Interviewer: How does a small helical binder grip a surface where aromatic and aliphatic side chains lie among polar and charged ones? That is the problem posed by this LexA repressor DNA-binding domain-containing protein.

The target sequence is: MKWMQFIKNRRINMKDLTPRQQDLLQFIIAFKQTNGYSPTCREMRTGINTKSKSHIEQMLDTLEDKKYIKIKHRKGMPSIIKICKFPELNLD

The starting minibinder is: MSIEEILKGLTKKQQRLFRLMIAGMRIGQMRAARERGEEIPASQITPTPEQLERYARTVREELQ

Predicted structure:
Amino acid sequence: MKWMQFIKNRRINMKDLTPRQQDLLQFIIAFKQTNGYSPTCREMRTGINTKSKSHIEQMLDTLEDKKYIKIKHRKGMPSIIKICKFPELNLD
Amino acid sequence: MSIEEILKGLTKKQQRLFRLMIAGMRIGQMRAARERGEEIPASQITPTPEQLERYARTVREELQ
Repeated sequence: MKWMQFIKNRRINMKDLTPRQQDLLQFIIAFKQTNGYSPTCREMRTGINTKSKSHIEQMLDTLEDKKYIKIKHRKGMPSIIKICKFPELNLD
Repeated sequence: MSIEEILKGLTKKQQRLFRLMIAGMRIGQMRAARERGEEIPASQITPTPEQLERYARTVREELQ
């Protein structure tokens, strides 16, 4: 239910993002909704059909700079991506 | 209902999110299979009717 609530709260359009940045954000949200954890970079590349790891990293930096996500880096473990544009709770 | 029938009842924005939810489910199941030592192509991973209903309801409520 909080996942669905978060999706509703994102009804505001994403005017400050390029189409590819919107695709990546929407994929991260959908992946977390269906699987319950954050996608890896490889999974993100597959999900938005891009070959470029550096392009994913640049888009993630932009999404974080604009406060749509927060990336929690963990020593020796995969990073956690939190969706931050809307209020509330840990979504990963 | 089939995926195609559900899509006909959705707007283009709803269709995009619906397809992304299916893709995310498939990619996650492929990782789970790899952790079990299996390689399963995405085409073999079929959403259940319950998953399709849940995803369709989600996109309708979100993008009315």

Designer: It has to bury the greasy groups while leaving the polar ones with partners or water. All the structures and binding outcomes we discuss are computed, not measured.

Interviewer: Is the first candidate, I27P, predicted to bind the target worse?

Designer: Yes, worse. Ile27, in the binder's second helix, packs against the target's Phe27, Phe31, Glu43 and Thr46. With proline, no reliable pose emerges. Proline lacks a backbone amide hydrogen, so it probably disturbs the helix.

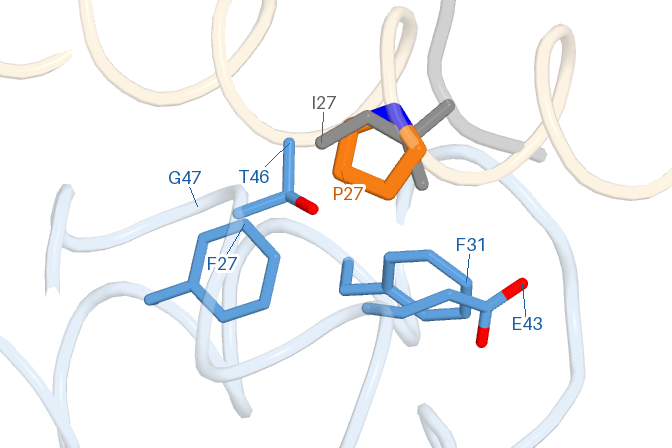
I27P near target Phe27, Phe31, Glu43 and Thr46, with the old side chain gray, the new one orange and target residues blue. The close-ups each come from a single predicted structure, whose polar contacts are dashed; some don't hold up in repeat predictions, and the text doesn't count them.

Interviewer: Does I27A reduce the predicted affinity?

Designer: No, affinity seems steady, although the pose is uncertain. Alanine suits a helix but can hardly fill isoleucine's space, so the contacts don't explain the tie. We keep the starting design.

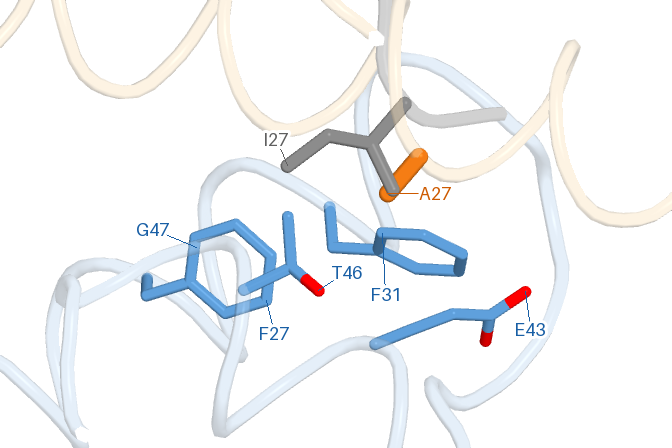
I27A beside target Phe27, Phe31, Glu43 and Thr46.

Interviewer: Tell me plainly whether T58L helps or harms predicted binding.

Designer: It helps. Thr58, in the binder's third helix, only grazes target Met4, whereas leucine packs against target Gln33. The longer nonpolar side chain probably covers more surface. This becomes the best design so far.

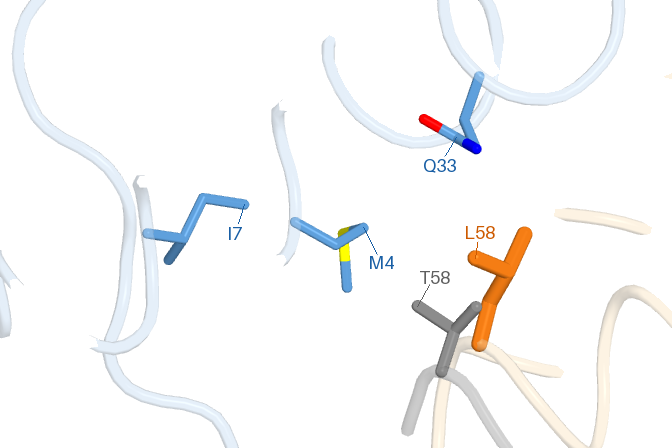
T58L with target Met4, Ile7 and Gln33.

Interviewer: Does L20F leave the target bound more firmly in the model?

Designer: No, far less firmly. Leu20, in the second helix, rests against target Gln26, and with phenylalanine the binder finds no dependable placement. A rigid ring may not fit there.

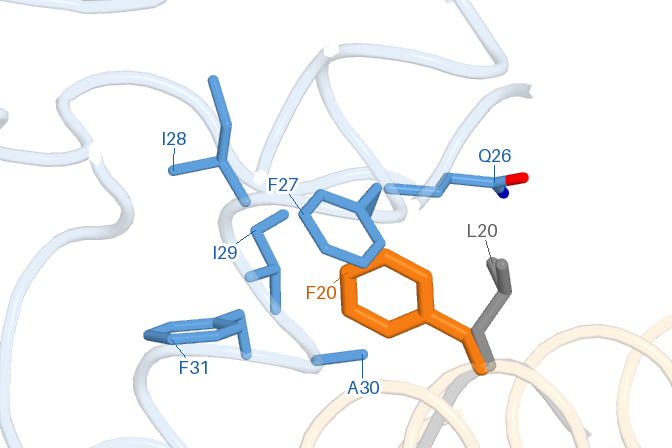
L20F laid onto the earlier pose, near target Gln26, Phe27 and Ala30.

Interviewer: How should G24S rank against the best design so far?

Designer: Far below it in predicted binding. The binder's Gly24 makes a backbone hydrogen bond to target Asn35, and serine leaves the pose unresolved. I infer that the second helix comes too close here for even a small side chain.

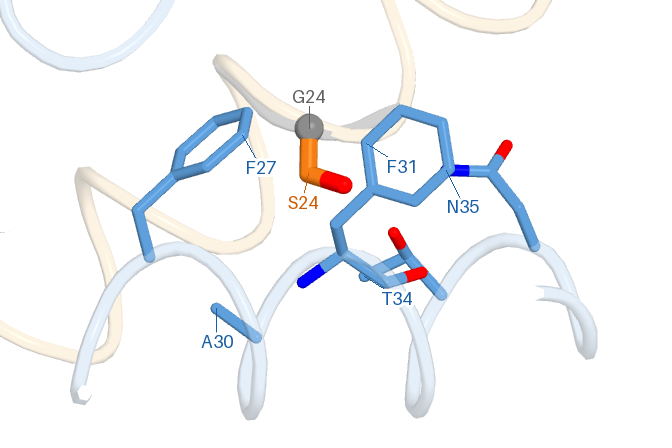
G24S laid onto the earlier pose, near target Phe31, Thr34 and Asn35.

Interviewer: Is G28E expected to bind worse?

Designer: Yes, much worse. Gly28, one turn along, lightly brushes the target's Phe31, Asn35 and Tyr37. Glutamate gives no trustworthy pose, perhaps because it forces bulk and charge into a narrow gap.

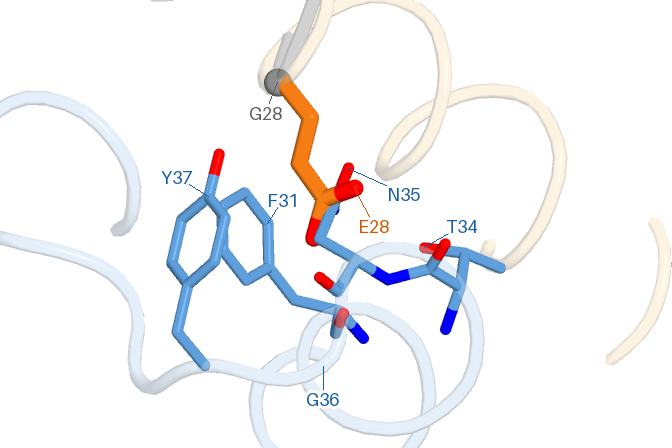
G28E laid onto the earlier pose, near target Phe31, Asn35 and Tyr37.

Interviewer: Does G24N lower the computed affinity?

Designer: Yes, it seems to fall sharply. Asparagine can form hydrogen bonds, yet glycine's link to target Asn35 gives way to an uncertain pose. As with serine, lack of room is the likely cause.

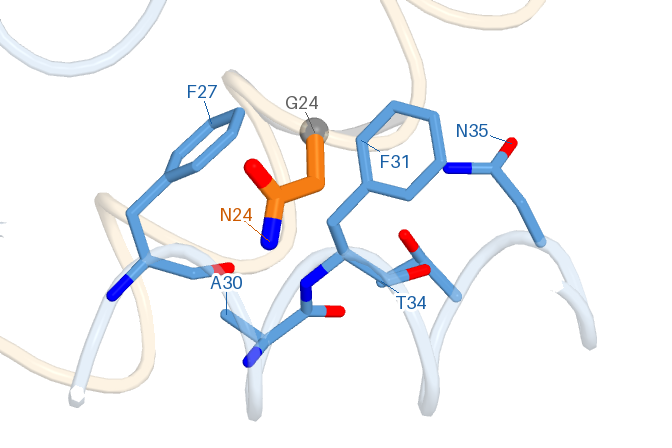
G24N laid onto the earlier pose, near target Phe31, Thr34 and Asn35.

Interviewer: Does L20H help or harm?

Designer: It harms predicted binding greatly. Leucine's packing on target Gln26 is replaced by no settled arrangement. Histidine is rigid like phenylalanine and also polar, and either property may be unwelcome.

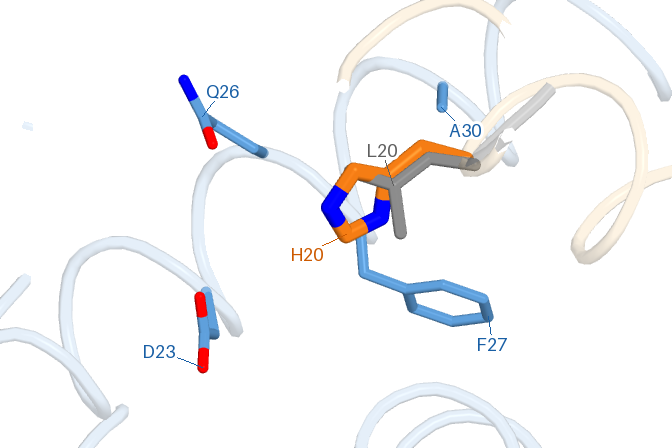
L20H laid onto the earlier pose, near target Asp23, Gln26 and Phe27.

Interviewer: I'm curious whether E62M holds the target more firmly.

Designer: Yes, far more firmly, by prediction. Glu62, late in the third helix, lies against target Lys8. Methionine packs on the target's Ile12 and Leu89 and makes a backbone-to-backbone hydrogen bond with Ile12. A flexible nonpolar chain plausibly suits those neighbours better than a carboxylate.

The pose also shifts. Binder Leu17 and Met25 gain packing on target Gln26 and Thr34, respectively. Binder Arg16 loses its hydrogen bond to Gln26, and binder Arg34 moves away from the like charge of target Arg42. The gain may therefore be spread across the interface. We carry E62M forward alongside T58L.

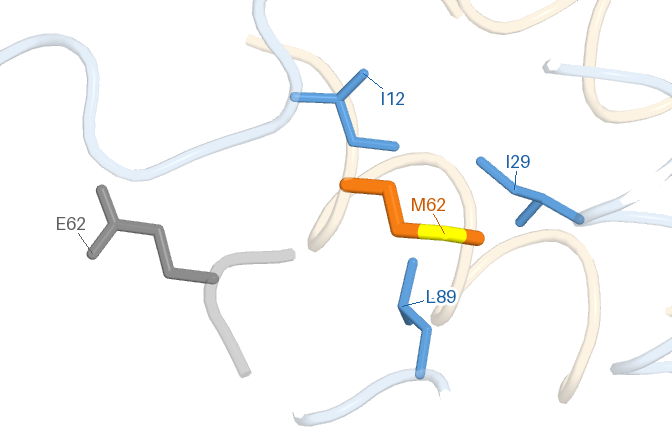
E62M with the old binder laid onto the new pose, near target Ile12, Ile29 and Leu89.

Interviewer: Where does I27H rank?

Designer: Far below the best design so far in predicted binding. Isoleucine's packing on the target's Phe27, Phe31, Glu43 and Thr46 yields to an unreliable pose. A polar ring probably sits badly in this partly aromatic patch.

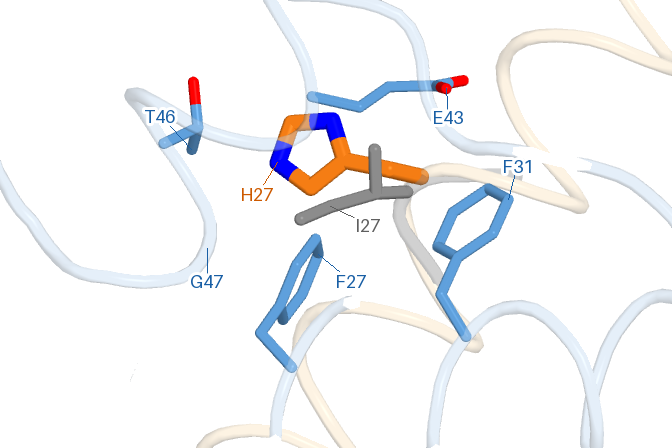
I27H beside target Phe27, Phe31, Glu43 and Thr46.

Interviewer: Is I27L going to bind worse?

Designer: No, it is predicted to bind better. Leucine keeps the target's Phe27, Glu43 and Thr46 but loses Phe31, and binder Arg34 is again near target Arg42. Those contacts don't explain the gain, though leucine's shape or greater liking for helices might. I27L joins the best design so far.

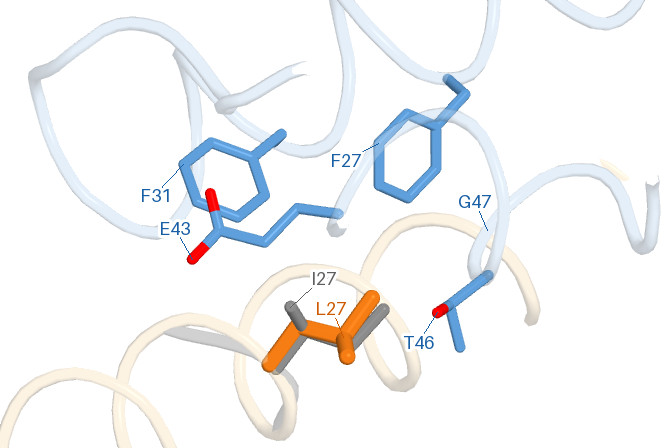
I27L beside target Phe27, Phe31, Glu43 and Thr46.

Interviewer: Does A23R reduce affinity?

Designer: No, predicted affinity seems steady. Ala23, in the second helix, has no lasting target contact. Arginine packs on target Gly47 and hydrogen-bonds to its backbone, while binder Arg16 regains its bond to target Gln26. Ordering a long, well-hydrated side chain may cost what the bonds return. Alanine stays.

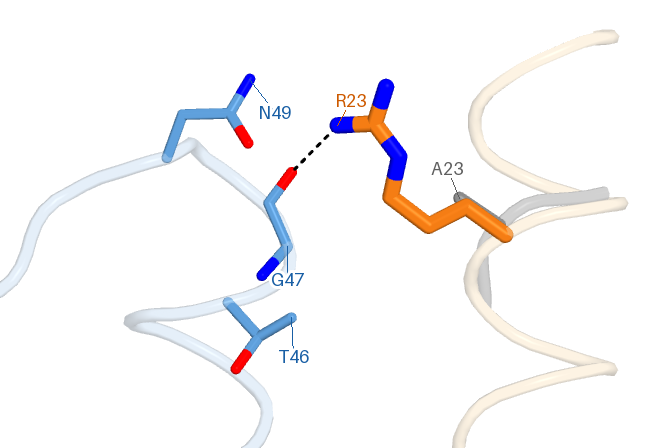
A23R with target Thr46, Gly47 and Asn49.

Interviewer: Plainly, does L17F help or harm?

Designer: Neither, really, in the prediction. In the second helix, phenylalanine keeps leucine's contact with target Gln26 and adds Ile29 and Ala30. But binder Met21 and Arg54 lose their hold on target Gln33, and binder Met62 stops packing on target Ile12. The gains and losses appear to cancel, so leucine remains.

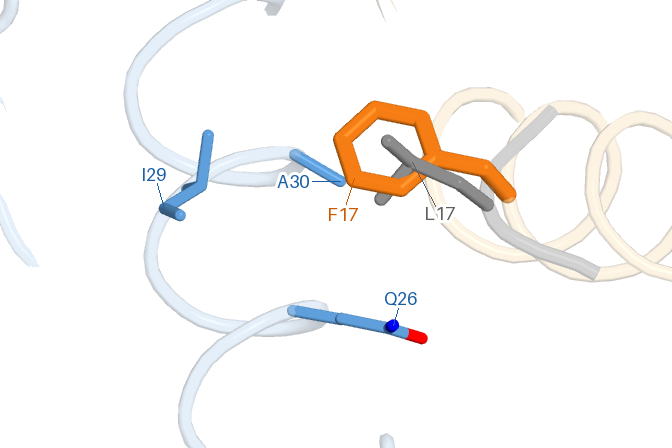
L17F with target Gln26, Ile29 and Ala30.

Interviewer: Would L63R leave the target more firmly bound?

Designer: No, less firmly, the model suggests. Leu63, in the binder's tail, packs on target Ile12. Arginine merely skims target Glu88, and neighbouring Met62 also loses its Ile12 packing. A charged side chain seems a poor cover for that greasy residue.

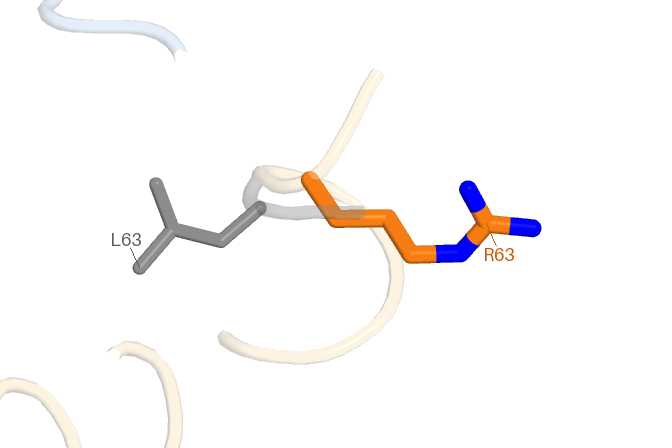
L63R with the old binder laid onto the new pose and no target residue close enough to draw.

Interviewer: How should R54K be ranked?

Designer: Level with the best design so far in predicted binding. Arg54, in the third helix, hydrogen-bonds to the backbone of target Gln33, while lysine makes no steady contact. That bond apparently contributes little, but the substitution isn't adopted.

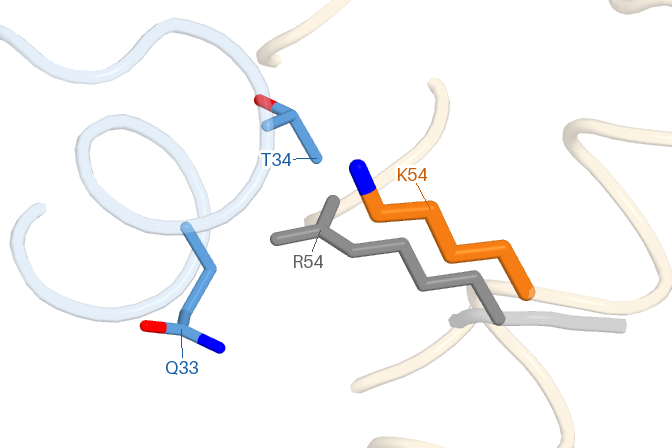
R54K with target Gln33 and Thr34.

Interviewer: Is R31V expected to bind worse?

Designer: Yes, far worse. Arg31, in the second helix, packs on target Tyr37, hydrogen-bonds to the backbone of target Ser38 and forms a salt bridge with target Glu43. Valine gives no credible pose, presumably because it has neither the reach nor the charge.

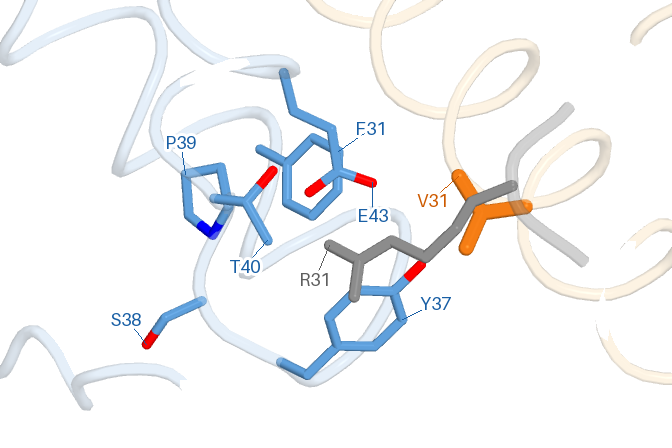
R31V with target Tyr37, Ser38 and Glu43.

Interviewer: Does L20S reduce the modelled affinity?

Designer: Yes, it seems to drop steeply. Leu20 now packs on the target's Gln26 and Phe27, while serine hardly reaches Phe27 and Ala30. Binder Met21 and Arg54 also let go of target Gln33. Serine is probably too small and polar to fill the space.

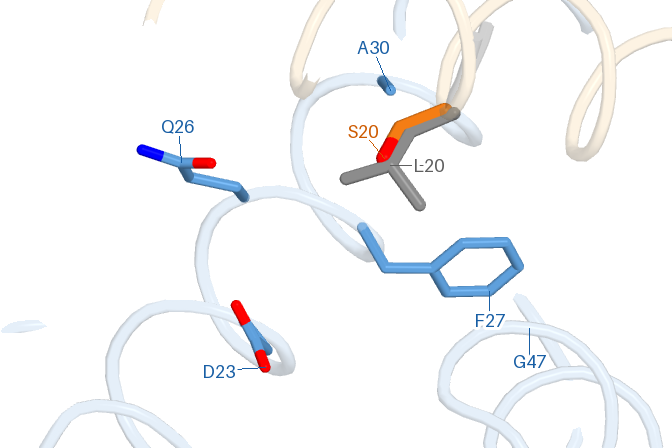
L20S with target Gln26, Phe27 and Ala30.

Interviewer: And does R31Q help or harm?

Designer: It does great harm to predicted binding. Arginine's contacts with the target's Tyr37, Ser38 and Glu43 give way to an undefined pose. Glutamine can donate hydrogen bonds but is shorter and neutral, so polarity alone seems insufficient.

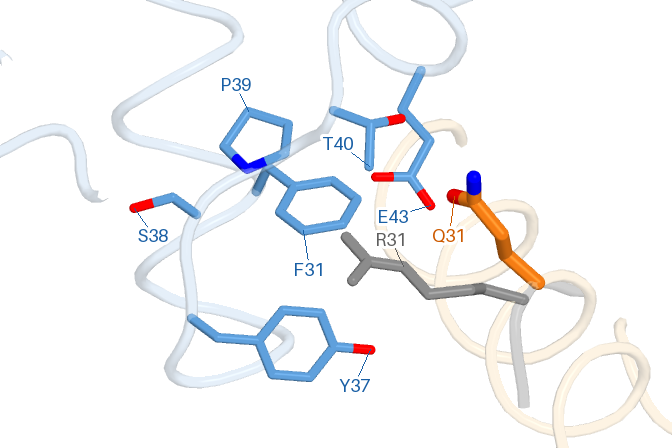
R31Q laid onto the earlier pose, near target Tyr37, Ser38 and Glu43.

Interviewer: I'd appreciate your insight on whether L20M binds more firmly.

Designer: No, about as firmly, by prediction. Methionine preserves leucine's packing on the target's Gln26 and Phe27 and adds Asp23, though binder Met62 loses its packing on target Ile12. Unlike the rings or serine, a flexible nonpolar chain of similar size seems to fit. We keep leucine.

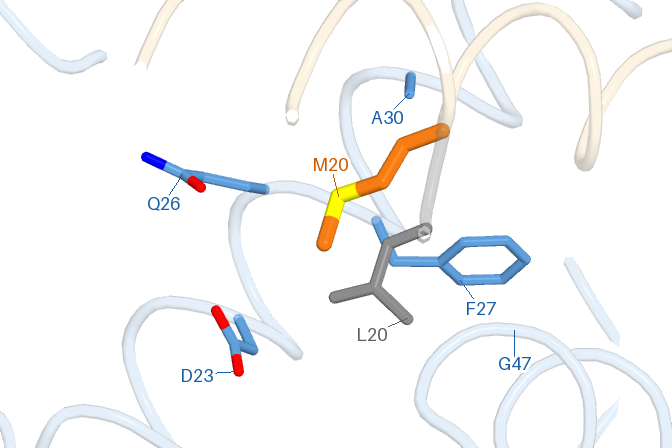
L20M with target Asp23, Gln26 and Phe27.

Interviewer: Which design comes out best overall?

Designer: The one carrying T58L+E62M+I27L. It is predicted to bind far better than the start, with a confidently modelled interface.

Its sequence is: MSIEEILKGLTKKQQRLFRLMIAGMRLGQMRAARERGEEIPASQITPTPEQLERYARLVREMLQ

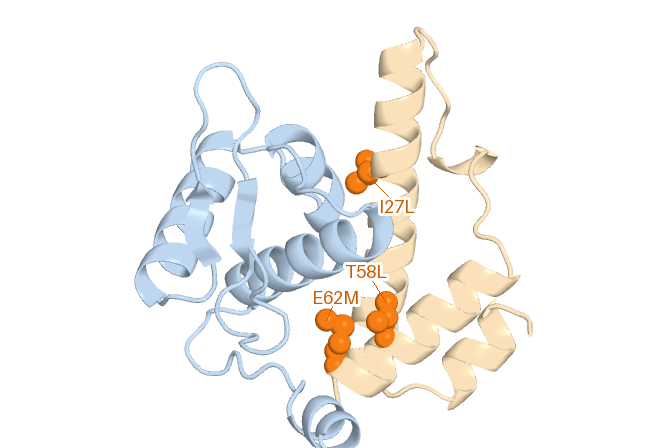
The final complex, with the target pale blue, the binder pale orange and side chains that differ from the start as orange spheres.

Interviewer: So what does this target want from a binder?

Designer: The predictions favor a closely fitted second helix. It needs leucine or methionine at binder position 20, against target Gln26 and Phe27, and does best with leucine at 27, against target Phe27, Glu43 and Thr46. They favor glycine at 24 and 28, where space looks tight, and arginine at 31 to engage the target's Tyr37, Ser38 and Glu43.

Toward the binder's end, they favor nonpolar side chains: methionine at 62 and leucine at 63, both on target Ile12, and leucine at 58, although its Gln33 contact doesn't persist in the final model. Binder positions 17, 23 and 54 tolerate the substitutions tried, so an extra contact need not mean tighter predicted binding.

The things to avoid are rings or serine at 20, proline or histidine at 27, added bulk at either glycine, a shorter neutral residue at 31, and charge at 62 or 63.